Edits to a nanobody against an archaeal DsrE family protein

The target is a DsrE family protein from Archaea, with this sequence: MKTLTIILKSGAMMNMDGNFAVKLAESALKKGHKVNMFFYGEGITAIIDKQAPKRFPNLGTTIKELMDKGMVVAACSTCANARGIYEENVIEGCKIGSLTNDLSKYIADSDRVITLTR

The binder is a 125-residue nanobody (VHH), which starts as: QVQLVESGGGLVQPGGSLRLSCAASGFTFSEKAMNWVRQPPGKGLEWVSDITGYGGGPTYADSVEGRFTIIRDNDKKMVYLQMTSLKTEDTAVYYCARGGRRYDGSSGQYRFDYEGQGTQVTVSS

The predicted pose of the binder on its target:
């Protein structure tokens, strides 16, 4: 059993990074690994609770399903609040956290850290 | 209807061992992370351990690491907590809870979806 941390910095509609992130997370969970996902910068848009993409997979729904399977998530509070995003408008149970208290712990506990950006 | 039924608690001396069981029904068991949480006398819920929906990634609270082992059996829809080297501070009602840990921003703590009455573990000399 290994622990993987995925840092997502790309917006939900910016590129395919969010789609790769959730596929990687699901594969790792199925192989018996622990997965953390931290949302930073534009990546915060992936956890907004009322996503309705027309022709693209719904990242919000997928992230919620992965949380049910044991993926742990947190998002940068500075990035979220700057965009008017608070815990009441993200996926239920997602933490609006911090680099110091959440991301640093994820990295310290992980065997592999992967950053997906731009 | 979701049901989680805990059993296996009891009175044990310090240094003793117990194995708790949780029988699950009413949901797709293999697709949910499972947790053990406990409520010591006069205190709030304390997370003890979790295991992912595919049986991987067991993790433990620092206070129980090395002494407790979480195990799941997807065929029987069971979660177990094997407890060894029990201490008086392990005295609590133990509950199993389904799903991932969900943060509650209003309390600043994780919320757990437990349904049963729990099983009492008492560690006393």

Residues are numbered sequentially along each chain, not by an antibody scheme. The site on the target takes in two helical stretches (E26, L29 and K30; M67, D68 and K69), strand residues (K34 to N36, and V72) and nearby loops, including G32, E87 and E92 to K95. It offers many charged side chains along with exposed backbone. All structures and outcomes here are computed predictions, and real binding may differ.

Each trial edits the reference, meaning the best design so far, and is compared with it. The starting design is the first reference.

Trial 1. The edits are Y54→N in CDR2 and T59→S just beyond it. Y54 lies against target L29, K30 and K69, and T59 against target K34. The pair scores far below the reference and is dropped. The variant cannot be placed reliably on the target. Losing the broad aromatic surface is a plausible cause, though the two edits are not separated.

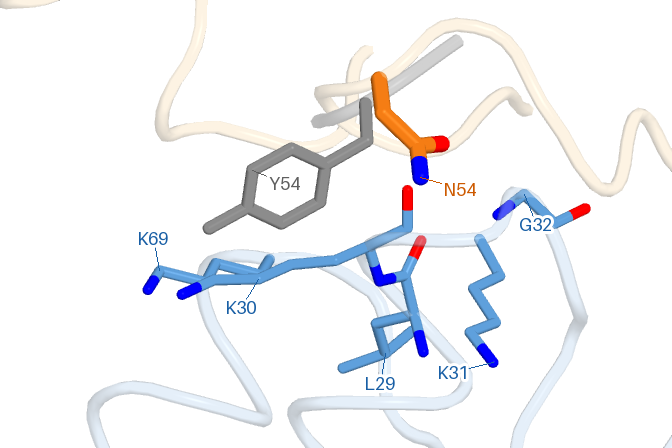
Y54→N laid onto the reference pose near target L29, K30, G32 and K69, with the old side chain gray, the new one orange and target residues blue. The close-ups each come from a single predicted structure, whose polar contacts are dashed; a bond that most other predictions lack is treated as absent in the text.

Trial 2. G53→A in CDR2 comes with G105→S in CDR3. The G53 backbone hydrogen-bonds to the backbone of target K69, and the G105 backbone to target E87. The variant is predicted to bind better and becomes the reference. A53 keeps its backbone bond and adds packing against K69, while S105 rests against E87 in place of the hydrogen bond. Small side chains may fill spare room here, but neither edit can be credited alone.

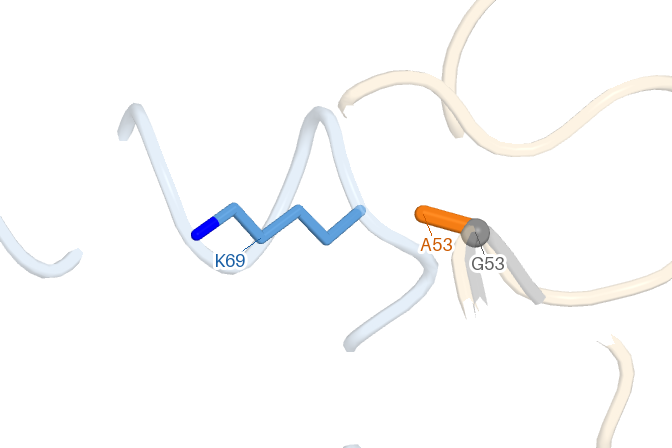
G53→A beside target K69.

Trial 3. G100→Y puts an aromatic ring on a CDR3 glycine that only grazes target M67 and D68. This is computed to be highly unfavorable, and the reference stands. No dependable binding pose emerges. The loop may need glycine's small size or its backbone freedom at this point.

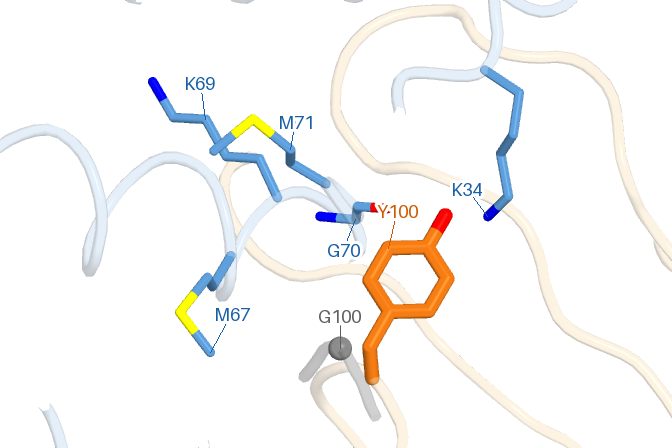
G100→Y laid onto the reference pose, with target K34, M67, K69, G70 and M71.

Trial 4. E31→Y replaces a CDR1 glutamate in marginal contact with target D68 and K69. The edit is predicted to be very harmful and is not kept. The binder's position becomes uncertain, and the faint contacts of E31 do not explain so large a loss.

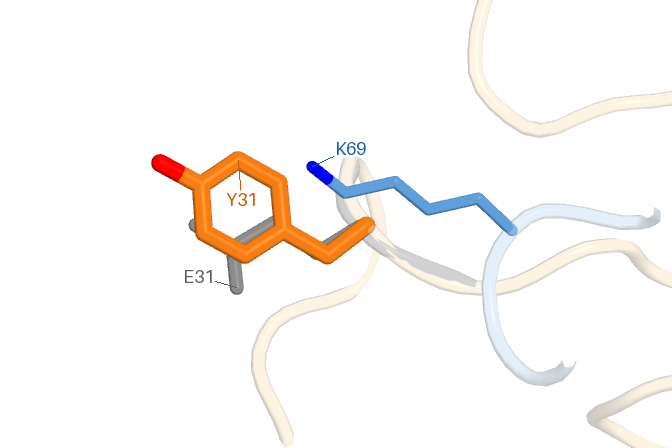
E31→Y overlaid on the reference pose, next to target K69.

Trial 5. Y54→V is paired with S105→F. Y54 covers target L29, K30 and K69 and, in this reference, also hydrogen-bonds to K69; S105 touches target E87. The variant is predicted to bind far worse, so both edits are dropped. Its contacts cannot be assigned with confidence. Valine, like asparagine in trial 1, lacks tyrosine's ring and reach, which suggests a need for them, although a second edit clouds both trials.

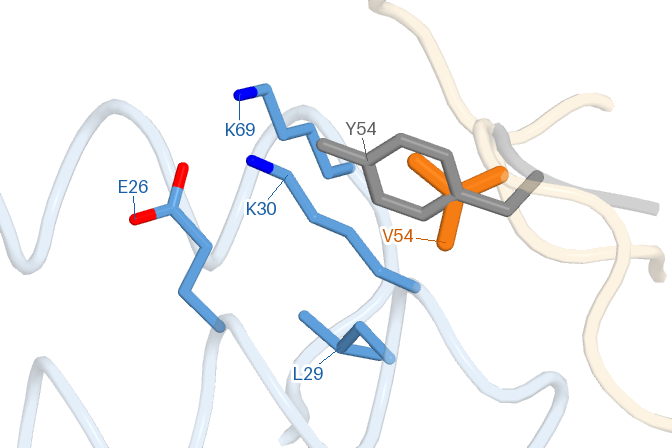
Y54→V laid onto the reference pose, among target E26, L29, K30 and K69.

Trial 6. A33→M lengthens a CDR1 residue whose backbone hydrogen-bonds to the backbone of target D68. It scores far below the reference, and alanine stays. The prediction settles on no clear pose. A backbone bond requires a close approach, and methionine probably holds the chains apart.

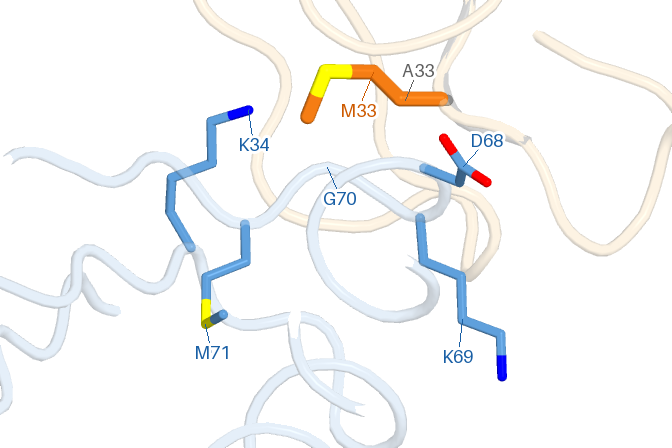
A33→M overlaid on the reference pose, with target K34 and D68 to M71.

Trial 7. T59→R changes a threonine that now only brushes target K34. The edit is predicted to be helpful and enters the reference. R59 lies along target K34 and V72 and hydrogen-bonds to N36 and the backbone of V35. Elsewhere, binder P58 gains a backbone hydrogen bond to K34, while binder D50 loses its salt bridge to that lysine. Arginine's length and hydrogen-bond donors seem to suit the strands well enough to outweigh that loss.

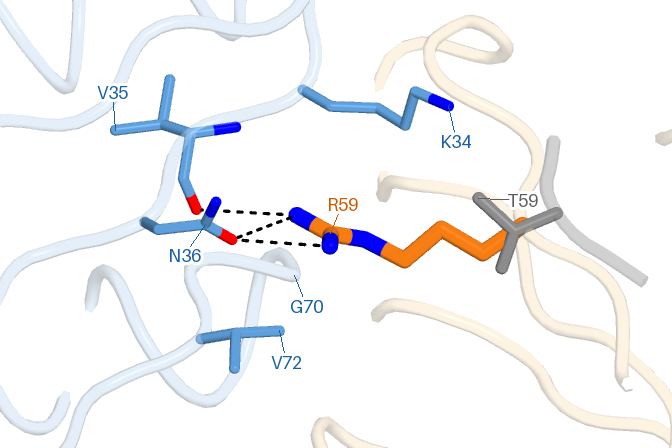
T59→R with target K34, V35, N36, G70 and V72.

Trial 8. K32→R in CDR1 is combined with Y103→H in CDR3. K32 forms a salt bridge with target D68; Y103 bonds backbone to backbone with target G93 and leans on K95. Together they are computed to be unfavorable, and neither is kept. R32 hardly contacts D68, whereas H103 retains both contacts and adds a hydrogen bond to target E87. Binder R102 gains a salt bridge with D68 and a hydrogen bond to the backbone of target E92. The lost K32 bridge may matter more than these additions.

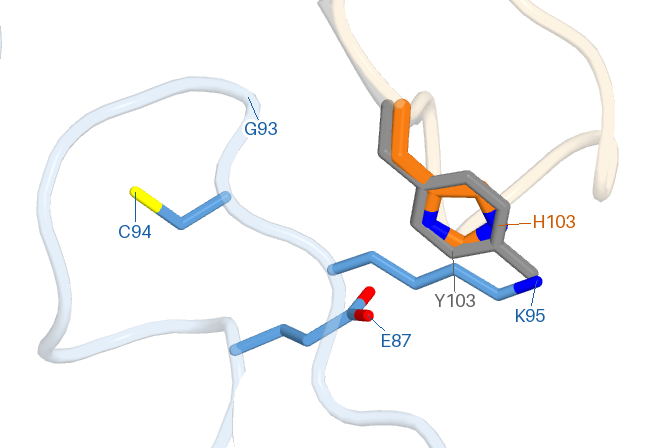
Y103→H with target E87, G93, C94 and K95.

Trial 9. R102→D and Y103→F alter neighbors in CDR3. R102 sits against target G93, while Y103 bonds to the G93 backbone and touches target K95. The pair is predicted to be very harmful, leaving the reference unchanged. Those contacts all persist, and D102 even forms a salt bridge with target K64, so the contacts do not account for the result. A negative charge near target D68 and E92 could be costly, but that edit is not isolated.

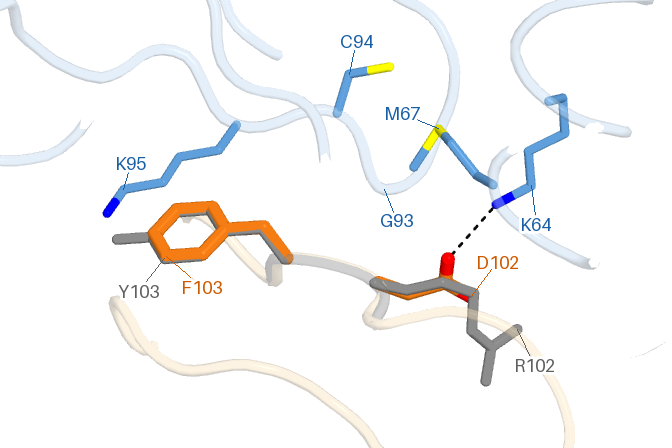
R102→D and Y103→F with target K64, M67 and G93 to K95.

Trial 10. G99→Y enlarges a CDR3 glycine that has only slight contact with target D68. The variant is predicted to bind far worse and is set aside. It has no trustworthy placement on the target. As at binder position 100, a ring may crowd the interface or distort the loop.

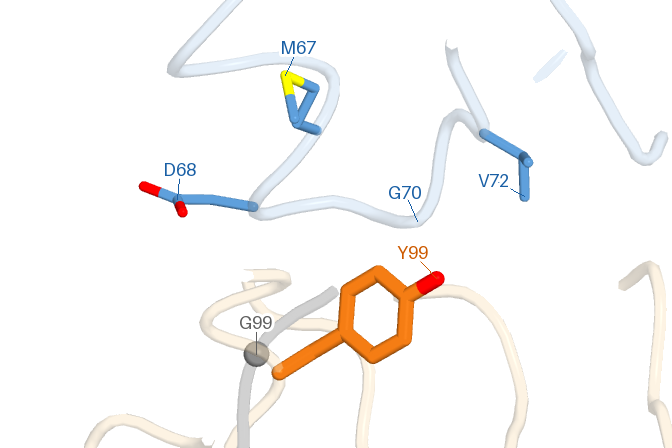
G99→Y with target M67, D68, G70 and V72.

Trial 11. T52→N edits a CDR2 residue that just reaches target L29, H33 and K69. It scores above the reference and is carried forward. N52 nestles against L29 and hydrogen-bonds to its backbone. Binder Y54 gains a hydrogen bond to target E26, while binder P58 loses its bond to target K34. The amide extends farther than threonine's hydroxyl, which likely lets it engage the exposed backbone of the helix.

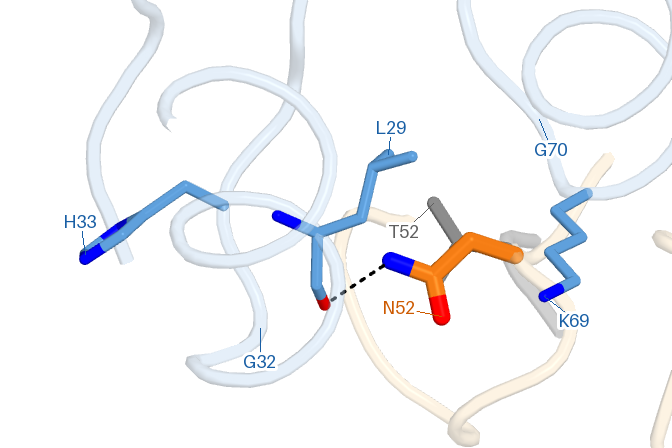
T52→N with target L29, G32, H33, K69 and G70.

Trial 12. P58→I comes with G100→A. P58 rests on target M1, and G100 skims target M67 and D68. The combination is computed to be highly unfavorable and is dropped. I58 still meets M1, and A100 presses against M67. Binder R59 gains a hydrogen bond to the backbone of target G70, while binder Y54 loses its bond to target E26. Proline and glycine both shape loops, so altered backbone geometry is a possible cause, from either edit or both.

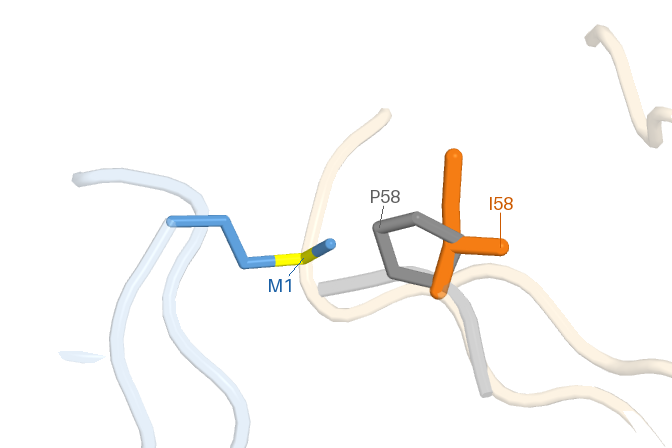
P58→I beside target M1.

Trial 13. G100→P, on its own, replaces the same glycine at the edge of target M67 and D68. The edit is predicted to be harmful, and the reference holds. P100 makes fuller contact with both residues, but its ring restricts the backbone, perhaps to a shape that suits CDR3 less well.

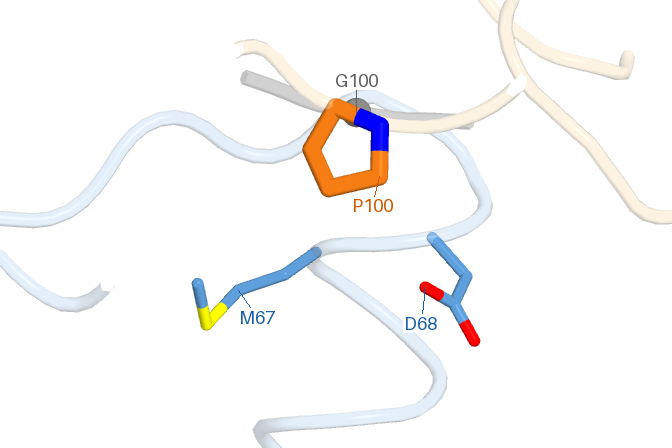
G100→P with target M67 and D68.

Trial 14. G100→H places a polar ring where glycine lightly meets target M67 and D68. This variant scores below the reference and is not kept. H100 lies against both residues and hydrogen-bonds to D68. Added contact again brings no gain, and the losses at this position do not simply follow size, which points to a conformational role for glycine.

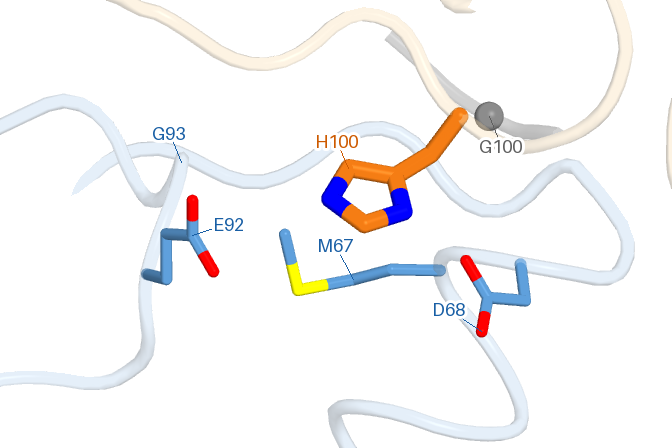
G100→H with target M67, D68, E92 and G93.

Trial 15. Y103→H is now made alone, at the tyrosine that bonds to the backbone of target G93 and rests on target K95. It is predicted to be harmless, scoring about level with the reference, which keeps tyrosine. H103 preserves both contacts, so either ring appears adequate. This suggests that K32→R causes the loss in trial 8, although the reference has since gained N52.

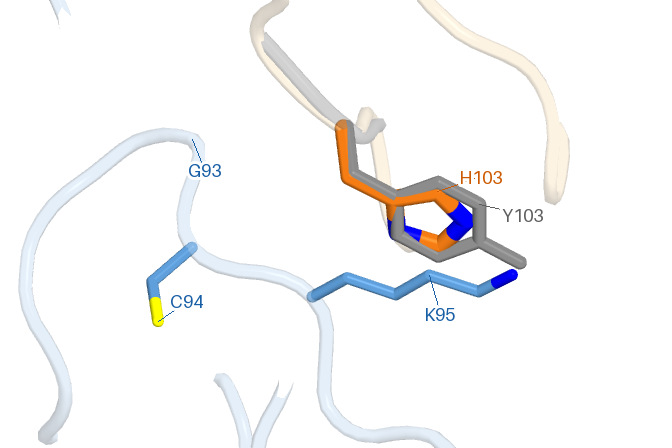
Y103→H with target G93, C94 and K95.

Trial 16. G57→V and G100→V put branched side chains in CDR2 and CDR3. G57 shares a backbone hydrogen bond with target G32, and G100 is in faint contact with target M67 and D68. The variant is predicted to bind far worse, and the reference remains. No reliable pose is found. Other replacements of G100 also fare poorly, so the cost of G57→V itself is unknown.

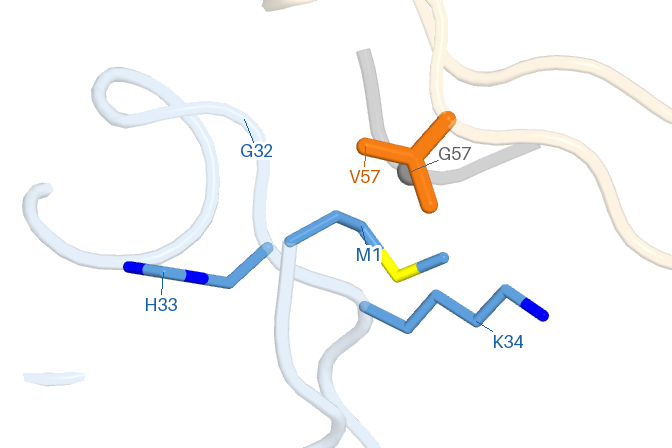
G57→V with target M1, G32, H33 and K34.

The best design overall carries G53→A, G105→S, T59→R and T52→N. It scores far above the starting design, and its interface is predicted with confidence. Its sequence is: QVQLVESGGGLVQPGGSLRLSCAASGFTFSEKAMNWVRQPPGKGLEWVSDINAYGGGPRYADSVEGRFTIIRDNDKKMVYLQMTSLKTEDTAVYYCARGGRRYDSSSGQYRFDYEGQGTQVTVSS

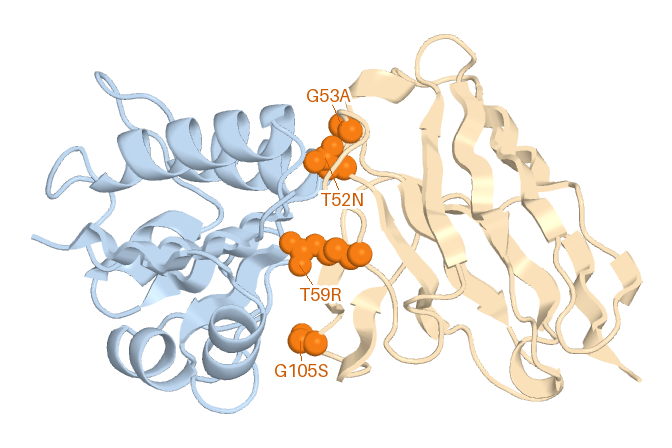
The whole final complex, with the target pale blue, the binder pale orange and the side chains that differ from the start as orange spheres.

The predictions favor a binder that comes close enough to pair backbone with backbone: binder A33 with target D68, A53 with K69, G57 with G32, and Y103 with G93. Small binder residues appear to permit this approach, notably alanine at 33 and 53 and glycine at 99 and 100, with glycine the cautious choice at 57.

Around those bonds, the favored binder side chains are lysine at 32 for the salt bridge with target D68, asparagine at 52 for the backbone of target L29, and arginine at 59 for target K34 to N36 and V72. Tyrosine at 54 spans target E26, L29, K30 and K69, though the evidence for it comes from paired edits. Binder R102 and R111 form salt bridges with target E92, S105 meets target E87, and position 103 accepts tyrosine or histidine against target K95.

The predictions argue against bulk at binder positions 33 and 99, tyrosine at 31, and every replacement tried at 100. Less certainly, they also disfavor shrinking Y54, arginine at 32 and an acidic residue at 102. On this target, a binder residue with little contact does not necessarily have room to grow, and extra contacts alone do not ensure better predicted binding.